Interviewer: The target is an IS110 family transposase from Rhodobacterales, possibly one domain of it: MKDTIGIDISKDKLDAYWLAKEEHKQFSNDKKGVKALALWAATTGVSRVIFESTGIYHRCVETGLAQHAIGFSRVNPRQARRFGEGAGQLAKTDRVDAVMLAKWGRYYS
The starting binder is a minibinder of 92 residues: DEAWEKFKKEFLDDDDDSKNTAIIIAFIREFSKIMRAIKEGGDFESAKERFRKFVKENGYEKLFYEYIGKAKNPKDFKKNFIKFLKELRKRR

In silico complex, binder last:
Amino acid sequence: MKDTIGIDISKDKLDAYWLAKEEHKQFSNDKKGVKALALWAATTGVSRVIFESTGIYHRCVETGLAQHAIGFSRVNPRQARRFGEGAGQLAKTDRVDAVMLAKWGRYYS
Amino acid sequence: DEAWEKFKKEFLDDDDDSKNTAIIIAFIREFSKIMRAIKEGGDFESAKERFRKFVKENGYEKLFYEYIGKAKNPKDFKKNFIKFLKELRKRR
């Protein structure tokens, strides 16, 4: 089973969750924050970083991760939501968070 | 480790996403994967050879032998890797 990081992307913030260590990190959603995220992701040695394609706010993250050779997967919000519902993780809100994305990424190949 | 924290601070303070920035992050990622494999019971010399090949494929084999290749155990491997990164960062 692959170790993963899930990233919840908003306009101003990146909320990251490293599944195996249950570690949360937050970075700014700009060039500086993406560099810090890429460095942190690199130090974890994880196989894949997972985030949803949500509007335009994922562009900085996607560019920075590709630029720094960090493997990533973009997932459809509906697929991520359905995974959460099937796994019993998405109970009380419509929002898919970094924890859910990290768990989804463990099964996504 | 004080040397690692100092390196990270200086690296993140650099303004440019240079070619060296990307390769440094790539080396950190591969090194971290290798160190996890050693911690999980992997053979040190096999892991070091795997990292040598990765470094060679990226054009830095001479620098590998100067620093990392001298390491005889995982503790020295990590220490020498940090020295390798410091030198690579200076080549901006």
Where does the binder sit?

Designer: On a target face built from helical residues Lys31, Lys35, Ala36, Ala38, Leu39, Ala42, Thr43, Thr44, Gln67 and His68, bordered by loop residues Asp3, Gly45, Val46, Ser47, Ala69, Ile70 and Gly71. The binder's helices 1 and 2 face it. Everything here, structures and effects alike, is computed from predicted complexes judged at their interface; nothing is measured. A variant becomes the new parent sequence only if it is predicted to improve on the current one.

Interviewer: Start with helix 2. Is the R29M, S32E variant expected to keep, gain or lose binding?

Designer: In the parent sequence, Arg29 lies against the target's Ala42, while Ser32 hydrogen-bonds to the backbone of Ala42 and Thr43 and touches Thr43. The variant is likely to lose binding, by a large margin. The model no longer places the binder reliably, so there are no new contacts to read. Glu32 is bulkier and charged where a small hydroxyl fits, which may hurt, but the two replacements aren't separated.

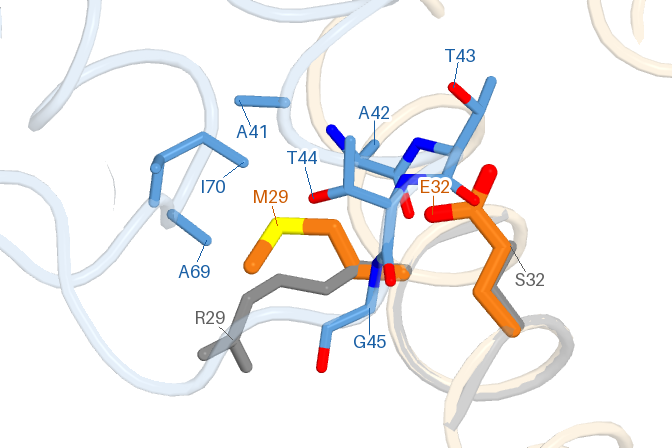
R29M and S32E, old side chains gray and new ones orange, near the target's Ala42, Thr43 and Gly45 in blue. Each close-up shows one of several predicted models, with close polar atoms joined by dashes; the text counts only contacts that most of the models share.

Interviewer: What's F11N likely to do to binding?

Designer: Phe11, in helix 1, covers the target's Lys35 and Leu39, and its backbone hydrogen-bonds to Lys35. The replacement likely diminishes predicted binding severely, with no dependable placement left. A small polar side chain probably can't replace a large aromatic one against Leu39.

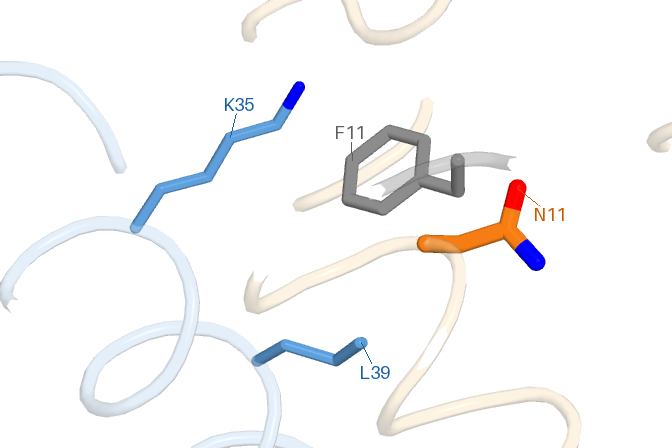
F11N beside the target's Lys35 and Leu39.

Interviewer: Does K8R with A22L make the association less stable?

Designer: Lys8 rests on the target's Leu39, and Ala22 only grazes Gln67 and His68. Predicted stability is about the same. Arg8 keeps the Leu39 contact, Leu22 presses more fully on Gln67 and His68, and Arg29 now reaches Ile70. Extra contact alone doesn't seem to buy predicted affinity here. The parent sequence stays.

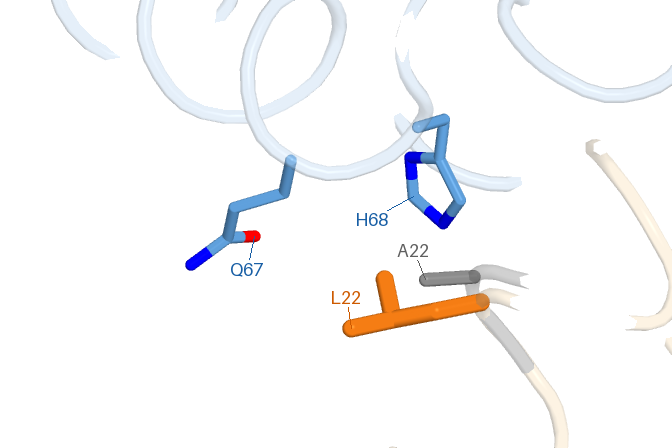
A22L beside the target's Gln67 and His68.

Interviewer: Is D14A with I25Q expected to be affinity-enhancing or affinity-reducing?

Designer: Asp14, in the loop after helix 1, hydrogen-bonds to the target's Lys35 through its backbone; Ile25, in helix 2, sits on His68. The pair is expected to be strongly reducing, and the modelled complex loses its defined arrangement. Putting a polar glutamine in isoleucine's place is a plausible cause, but D14A can't be ruled out.

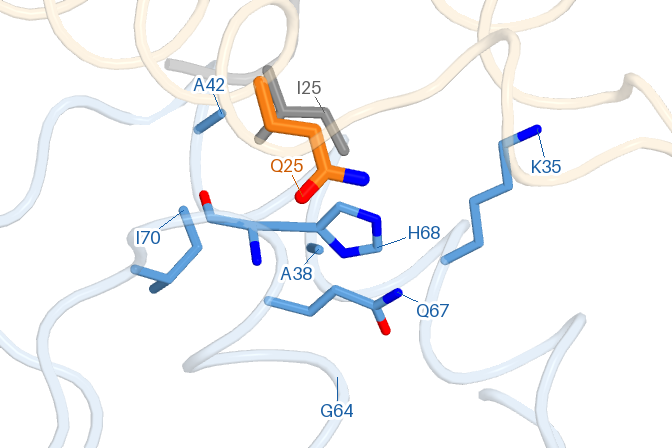
I25Q near the target's Ala38, His68 and Ile70.

Interviewer: Is the D17N, R29I variant worth synthesizing if my goal is tighter predicted binding?

Designer: Asp17, in the loop, comes just within reach of the target's Lys31, and Arg29 touches Ala42. No, it is predicted to bind worse. Asn17 makes no lasting contact, and Ile29 touches Ala42 and Ile70. Arg36 gains a hydrogen bond to Gly45's backbone, but Ser32 loses the one to Thr43's. Losing a negative charge near Lys31 may contribute; which replacement matters more is unclear.

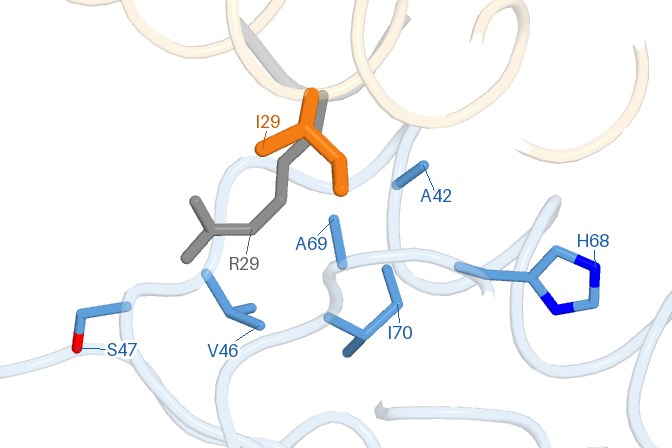
R29I near the target's Ala42, Ala69 and Ile70.

Interviewer: And F11Y with S32H: is it expected to keep, gain or lose binding?

Designer: These are the Phe11 that covers the target's Lys35 and Leu39, and the Ser32 that hydrogen-bonds to Ala42 and Thr43. The variant is likely to lose binding. Tyr11 keeps Leu39 but not Lys35. His32 keeps both hydrogen bonds and shifts its packing to Gly45. Ile25 gains Leu39, yet Arg36 loses its salt bridge with the target's Asp3. That lost charge pairing may explain part of the drop, though neither replacement can be blamed alone.

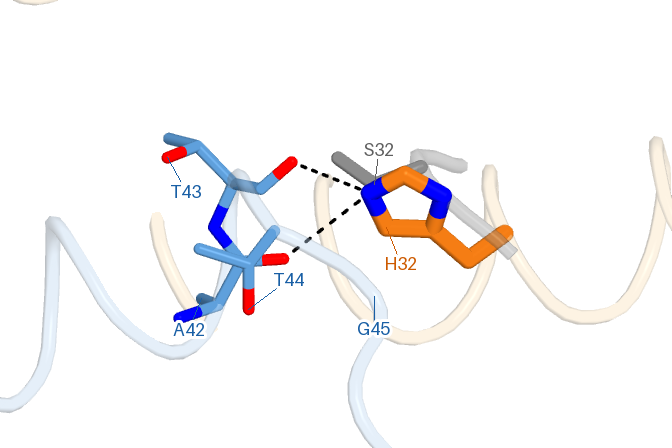
S32H near the target's Ala42, Thr43 and Gly45.

Interviewer: What's I25V likely to do to binding?

Designer: Ile25 sits on the target's His68. Likely nothing, by prediction. Val25 still covers His68 and also touches Ile70. Both side chains are greasy and similar in shape, which probably makes them interchangeable. The parent sequence is unchanged.

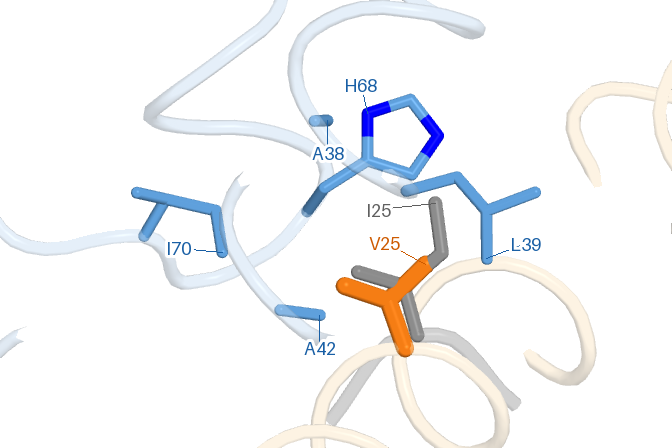
I25V near the target's Ala38, His68 and Ile70.

Interviewer: Does I28G make the association less stable?

Designer: Ile28, in helix 2, packs against the target's Ala42 and Thr43. Yes, the association is predicted to become far less stable, with no trustworthy placement. Glycine has no side chain to fill that space, and it also tends to loosen helices.

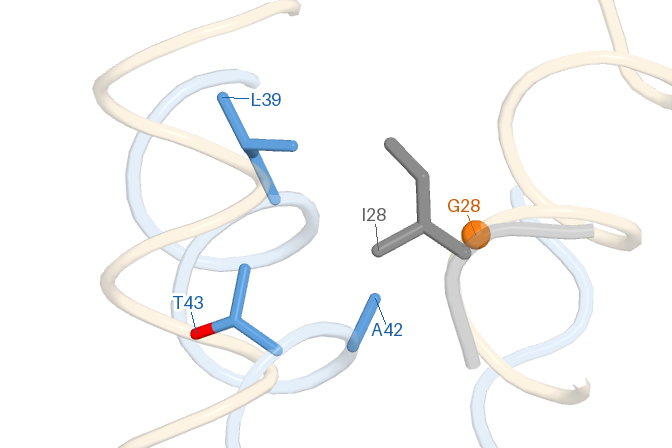
I28G near the target's Leu39, Ala42 and Thr43.

Interviewer: Is I28M, at the same position, expected to be affinity-enhancing or affinity-reducing?

Designer: The residue replaced is again the isoleucine on Ala42 and Thr43. It is expected to be reducing, though less drastically than glycine. Met28 moves to the target's Leu39, and the binder's Trp4 loses Thr43. Methionine is greasy but longer and more flexible, so it probably fits this spot less well.

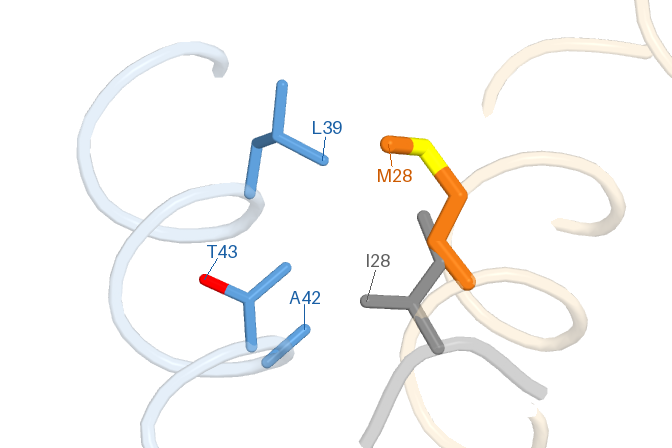
I28M near the target's Leu39, Ala42 and Thr43.

Interviewer: Is the F11D, S32Q variant worth synthesizing, if I want the predicted binding to be tighter?

Designer: The parent sequence has Phe11 on the target's Lys35 and Leu39, and Ser32 bonded to Ala42 and Thr43. No, the model expects it to bind less well. Asp11 holds no steady contact. Gln32 keeps only the hydrogen bond to Thr43's backbone and leans on Gly45. Around them, Lys8 trades Leu39 for Thr43, Arg29 trades Ala42 for Ala69, Ile25 gains Leu39, and Arg36 loses its salt bridge with Asp3. Losing the aromatic ring is a likely factor, but the two replacements come together.

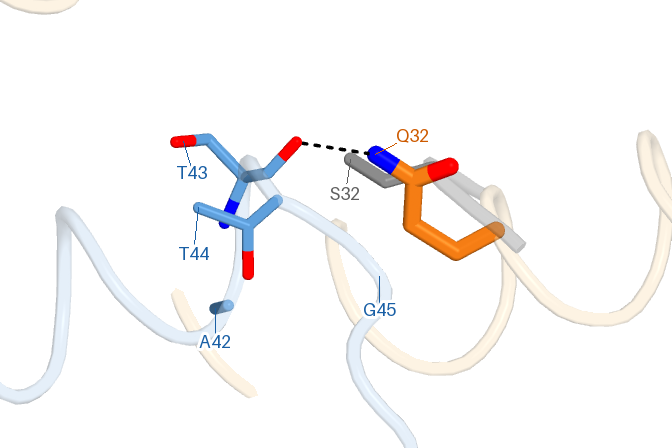
S32Q near the target's Ala42, Thr43 and Gly45.

Interviewer: Is I28R with R36N expected to keep, gain or lose binding?

Designer: Ile28 covers the target's Ala42 and Thr43; Arg36, further along helix 2, touches Asp3 and forms a salt bridge with it. The variant is likely to lose binding, heavily, and the model finds no reliable arrangement. It puts a charge in a greasy spot and removes one facing an acid. Either could do harm; the prediction doesn't say which dominates.

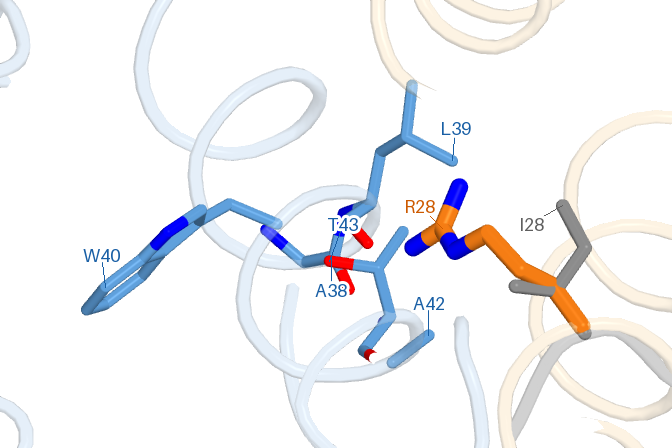
I28R near the target's Leu39, Ala42 and Thr43.

Interviewer: What's L12Y with R29V likely to do?

Designer: Leu12, in helix 1, nestles against the target's Lys35, Ala36 and Leu39, and Arg29 touches Ala42. The pair likely diminishes predicted binding greatly, again without a dependable complex. Tyrosine is bulkier and more polar than leucine, so it may not fit, but R29V shares the suspicion.

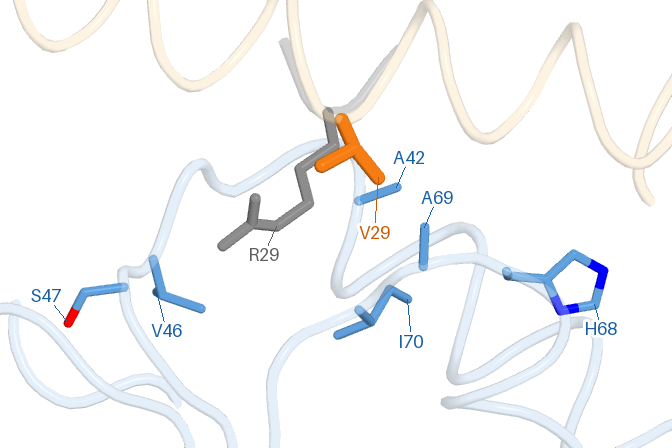
R29V near the target's Ala42, Ala69 and Ile70.

Interviewer: Does I28T with K33E make the association less stable?

Designer: Ile28 is the contact to Ala42 and Thr43, and Lys33 lies over the target's Gly45. Yes, much less stable by prediction, with the placement lost. Threonine is smaller and more polar than isoleucine, a likely weakness, though K33E also reverses a charge.

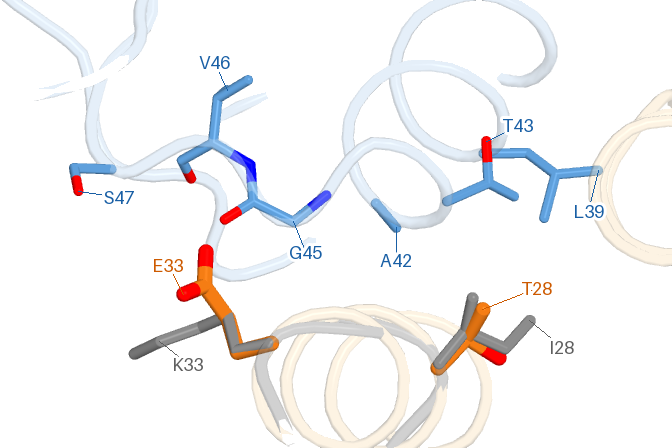
I28T and K33E near the target's Ala42, Thr43 and Gly45.

Interviewer: Is A26R expected to be affinity-enhancing or affinity-reducing?

Designer: Ala26, in helix 2, has no steady contact with the target. The replacement is expected to be enhancing, plainly so. Arg26 now lies against the target's Ala69, probably because the longer side chain can reach it. A26R is carried forward into the parent sequence.

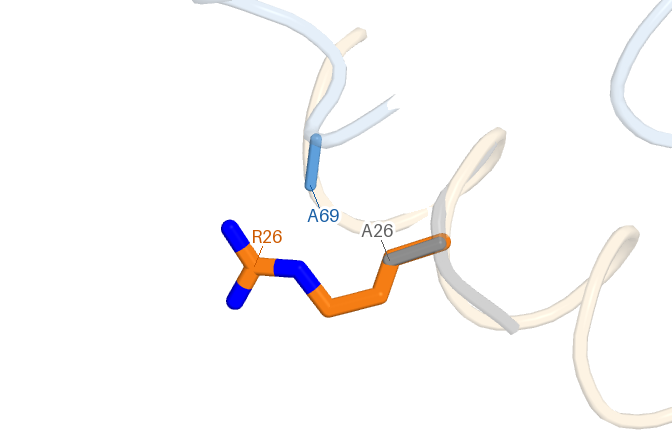
A26R beside the target's Ala69.

Interviewer: With Arg26 in place, is the I25V, R29P variant worth synthesizing?

Designer: In this parent sequence Ile25 touches the target's Ala38 and His68, while Arg29 touches Ala42 and hydrogen-bonds to Val46's backbone. No, predicted binding is far weaker, and the modelled complex falls apart. Proline disrupts helices, and I25V alone looks neutral in the earlier parent sequence, so R29P is the likelier culprit, though not a proven one.

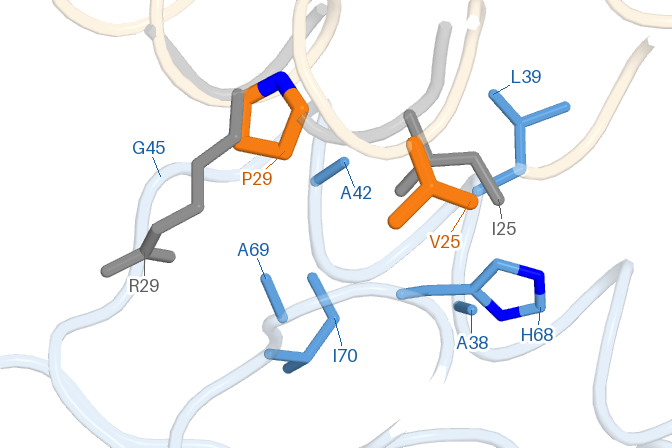
I25V and R29P near the target's Ala42, His68 and Ile70.

Interviewer: Is A22S with K33Q expected to keep, gain or lose binding?

Designer: Ala22 only skims the target's Gln67 and His68, and Lys33 is just within reach of Gly45. The variant is likely to gain binding, again plainly. Ser22 hydrogen-bonds to His68 and to Gln67's backbone; Gln33 hydrogen-bonds to Gly45's backbone and packs there. Asp17 gains a salt bridge with Lys35, and Arg36 gains contact with Asp3 and a hydrogen bond to Gly45's backbone. Small polar groups probably suit these polar surroundings, but the gain belongs to the pair. Both replacements join A26R in the parent sequence.

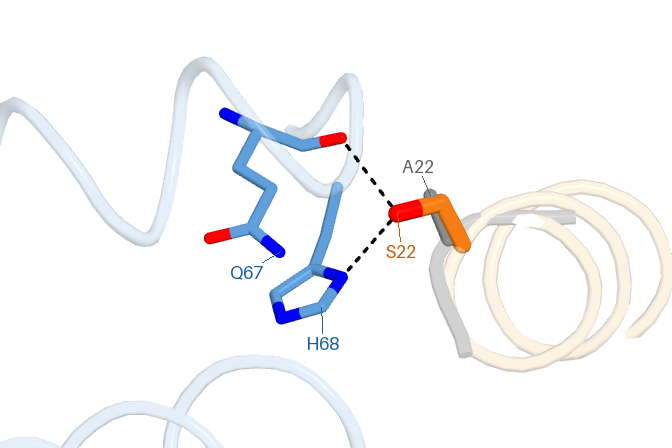
A22S beside the target's Gln67 and His68.

Interviewer: What's K19E with S46E likely to do?

Designer: Lys19, in helix 2, and Ser46, in helix 3, have no steady contact with the target. Likely nothing, by prediction. Neither glutamate touches the target, and Asp17 loses its salt bridge with Lys35, so that bridge doesn't look decisive. The parent sequence stays.

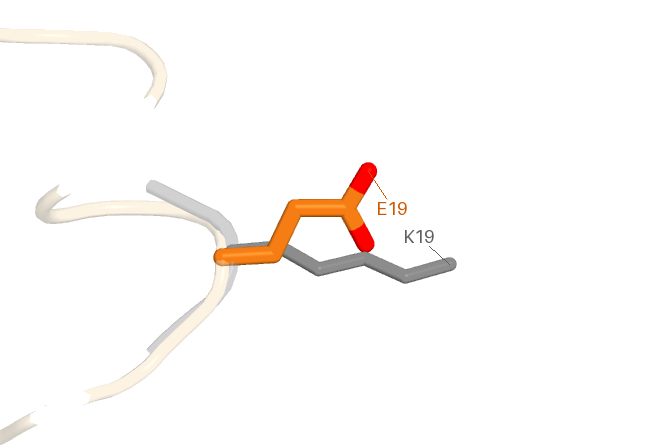
K19E, with no target residue close enough to be drawn.

Interviewer: Does R89W make the association less stable?

Designer: Arg89, in helix 5, also has no steady contact with the target. Yes, far less stable by prediction, with no dependable placement. The contacts don't explain this.

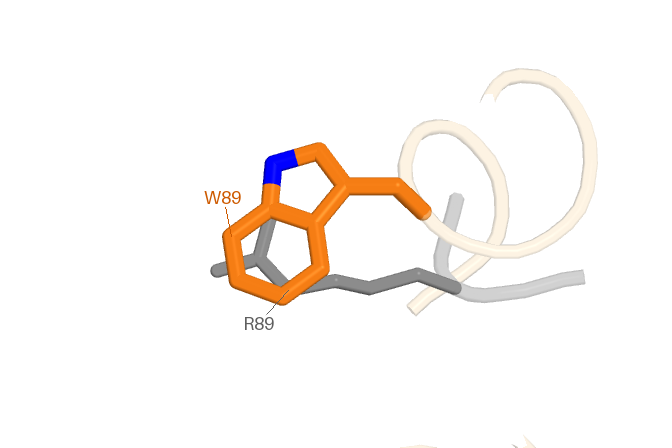
R89W, with no target residue close enough to be drawn.

Interviewer: So which design comes out best?

Designer: The parent sequence carrying A22S, A26R and K33Q, predicted to be far better than the start: DEAWEKFKKEFLDDDDDSKNTSIIIRFIREFSQIMRAIKEGGDFESAKERFRKFVKENGYEKLFYEYIGKAKNPKDFKKNFIKFLKELRKRR

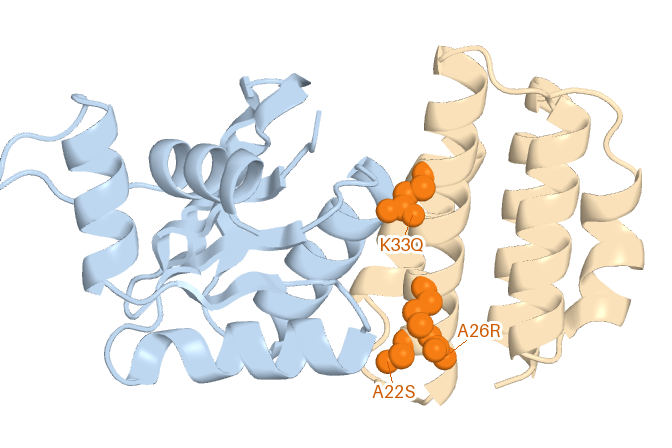
The whole final complex, target pale blue and binder pale orange, with A22S, A26R and K33Q as orange spheres.

Interviewer: What does this target want from a binder?

Designer: The predictions favor a greasy core with polar edges. At position 28, facing the target's Ala42 and Thr43, they favor isoleucine: glycine and methionine each do worse alone, and threonine and arginine fail in company. Position 11 wants phenylalanine over Lys35 and Leu39; asparagine fails alone, and tyrosine and aspartate do worse alongside changes at 32. Position 25 accepts isoleucine or valine near His68, while glutamine is doubtful. Leu12 is best left alone, though its only test is shared.

Around that core, Ser32 suits the backbone of Ala42 and Thr43, and every larger replacement tried there comes in a pair that scores as weaker by prediction. Arg29 is similar: all its replacements do worse, always in company. Arg36 pairs with Asp3, so keeping its positive charge is sensible, if not separately tested. Arginine at 26 helps by itself, reaching Ala69. Serine at 22 and glutamine at 33 help together, near Gln67, His68 and Gly45, whereas leucine at 22 adds contact without predicted gain.

What to avoid is polar or missing side chains in the core, probably proline in helix 2, and the assumption that a residue far from the target is free to change: R89W warns against that.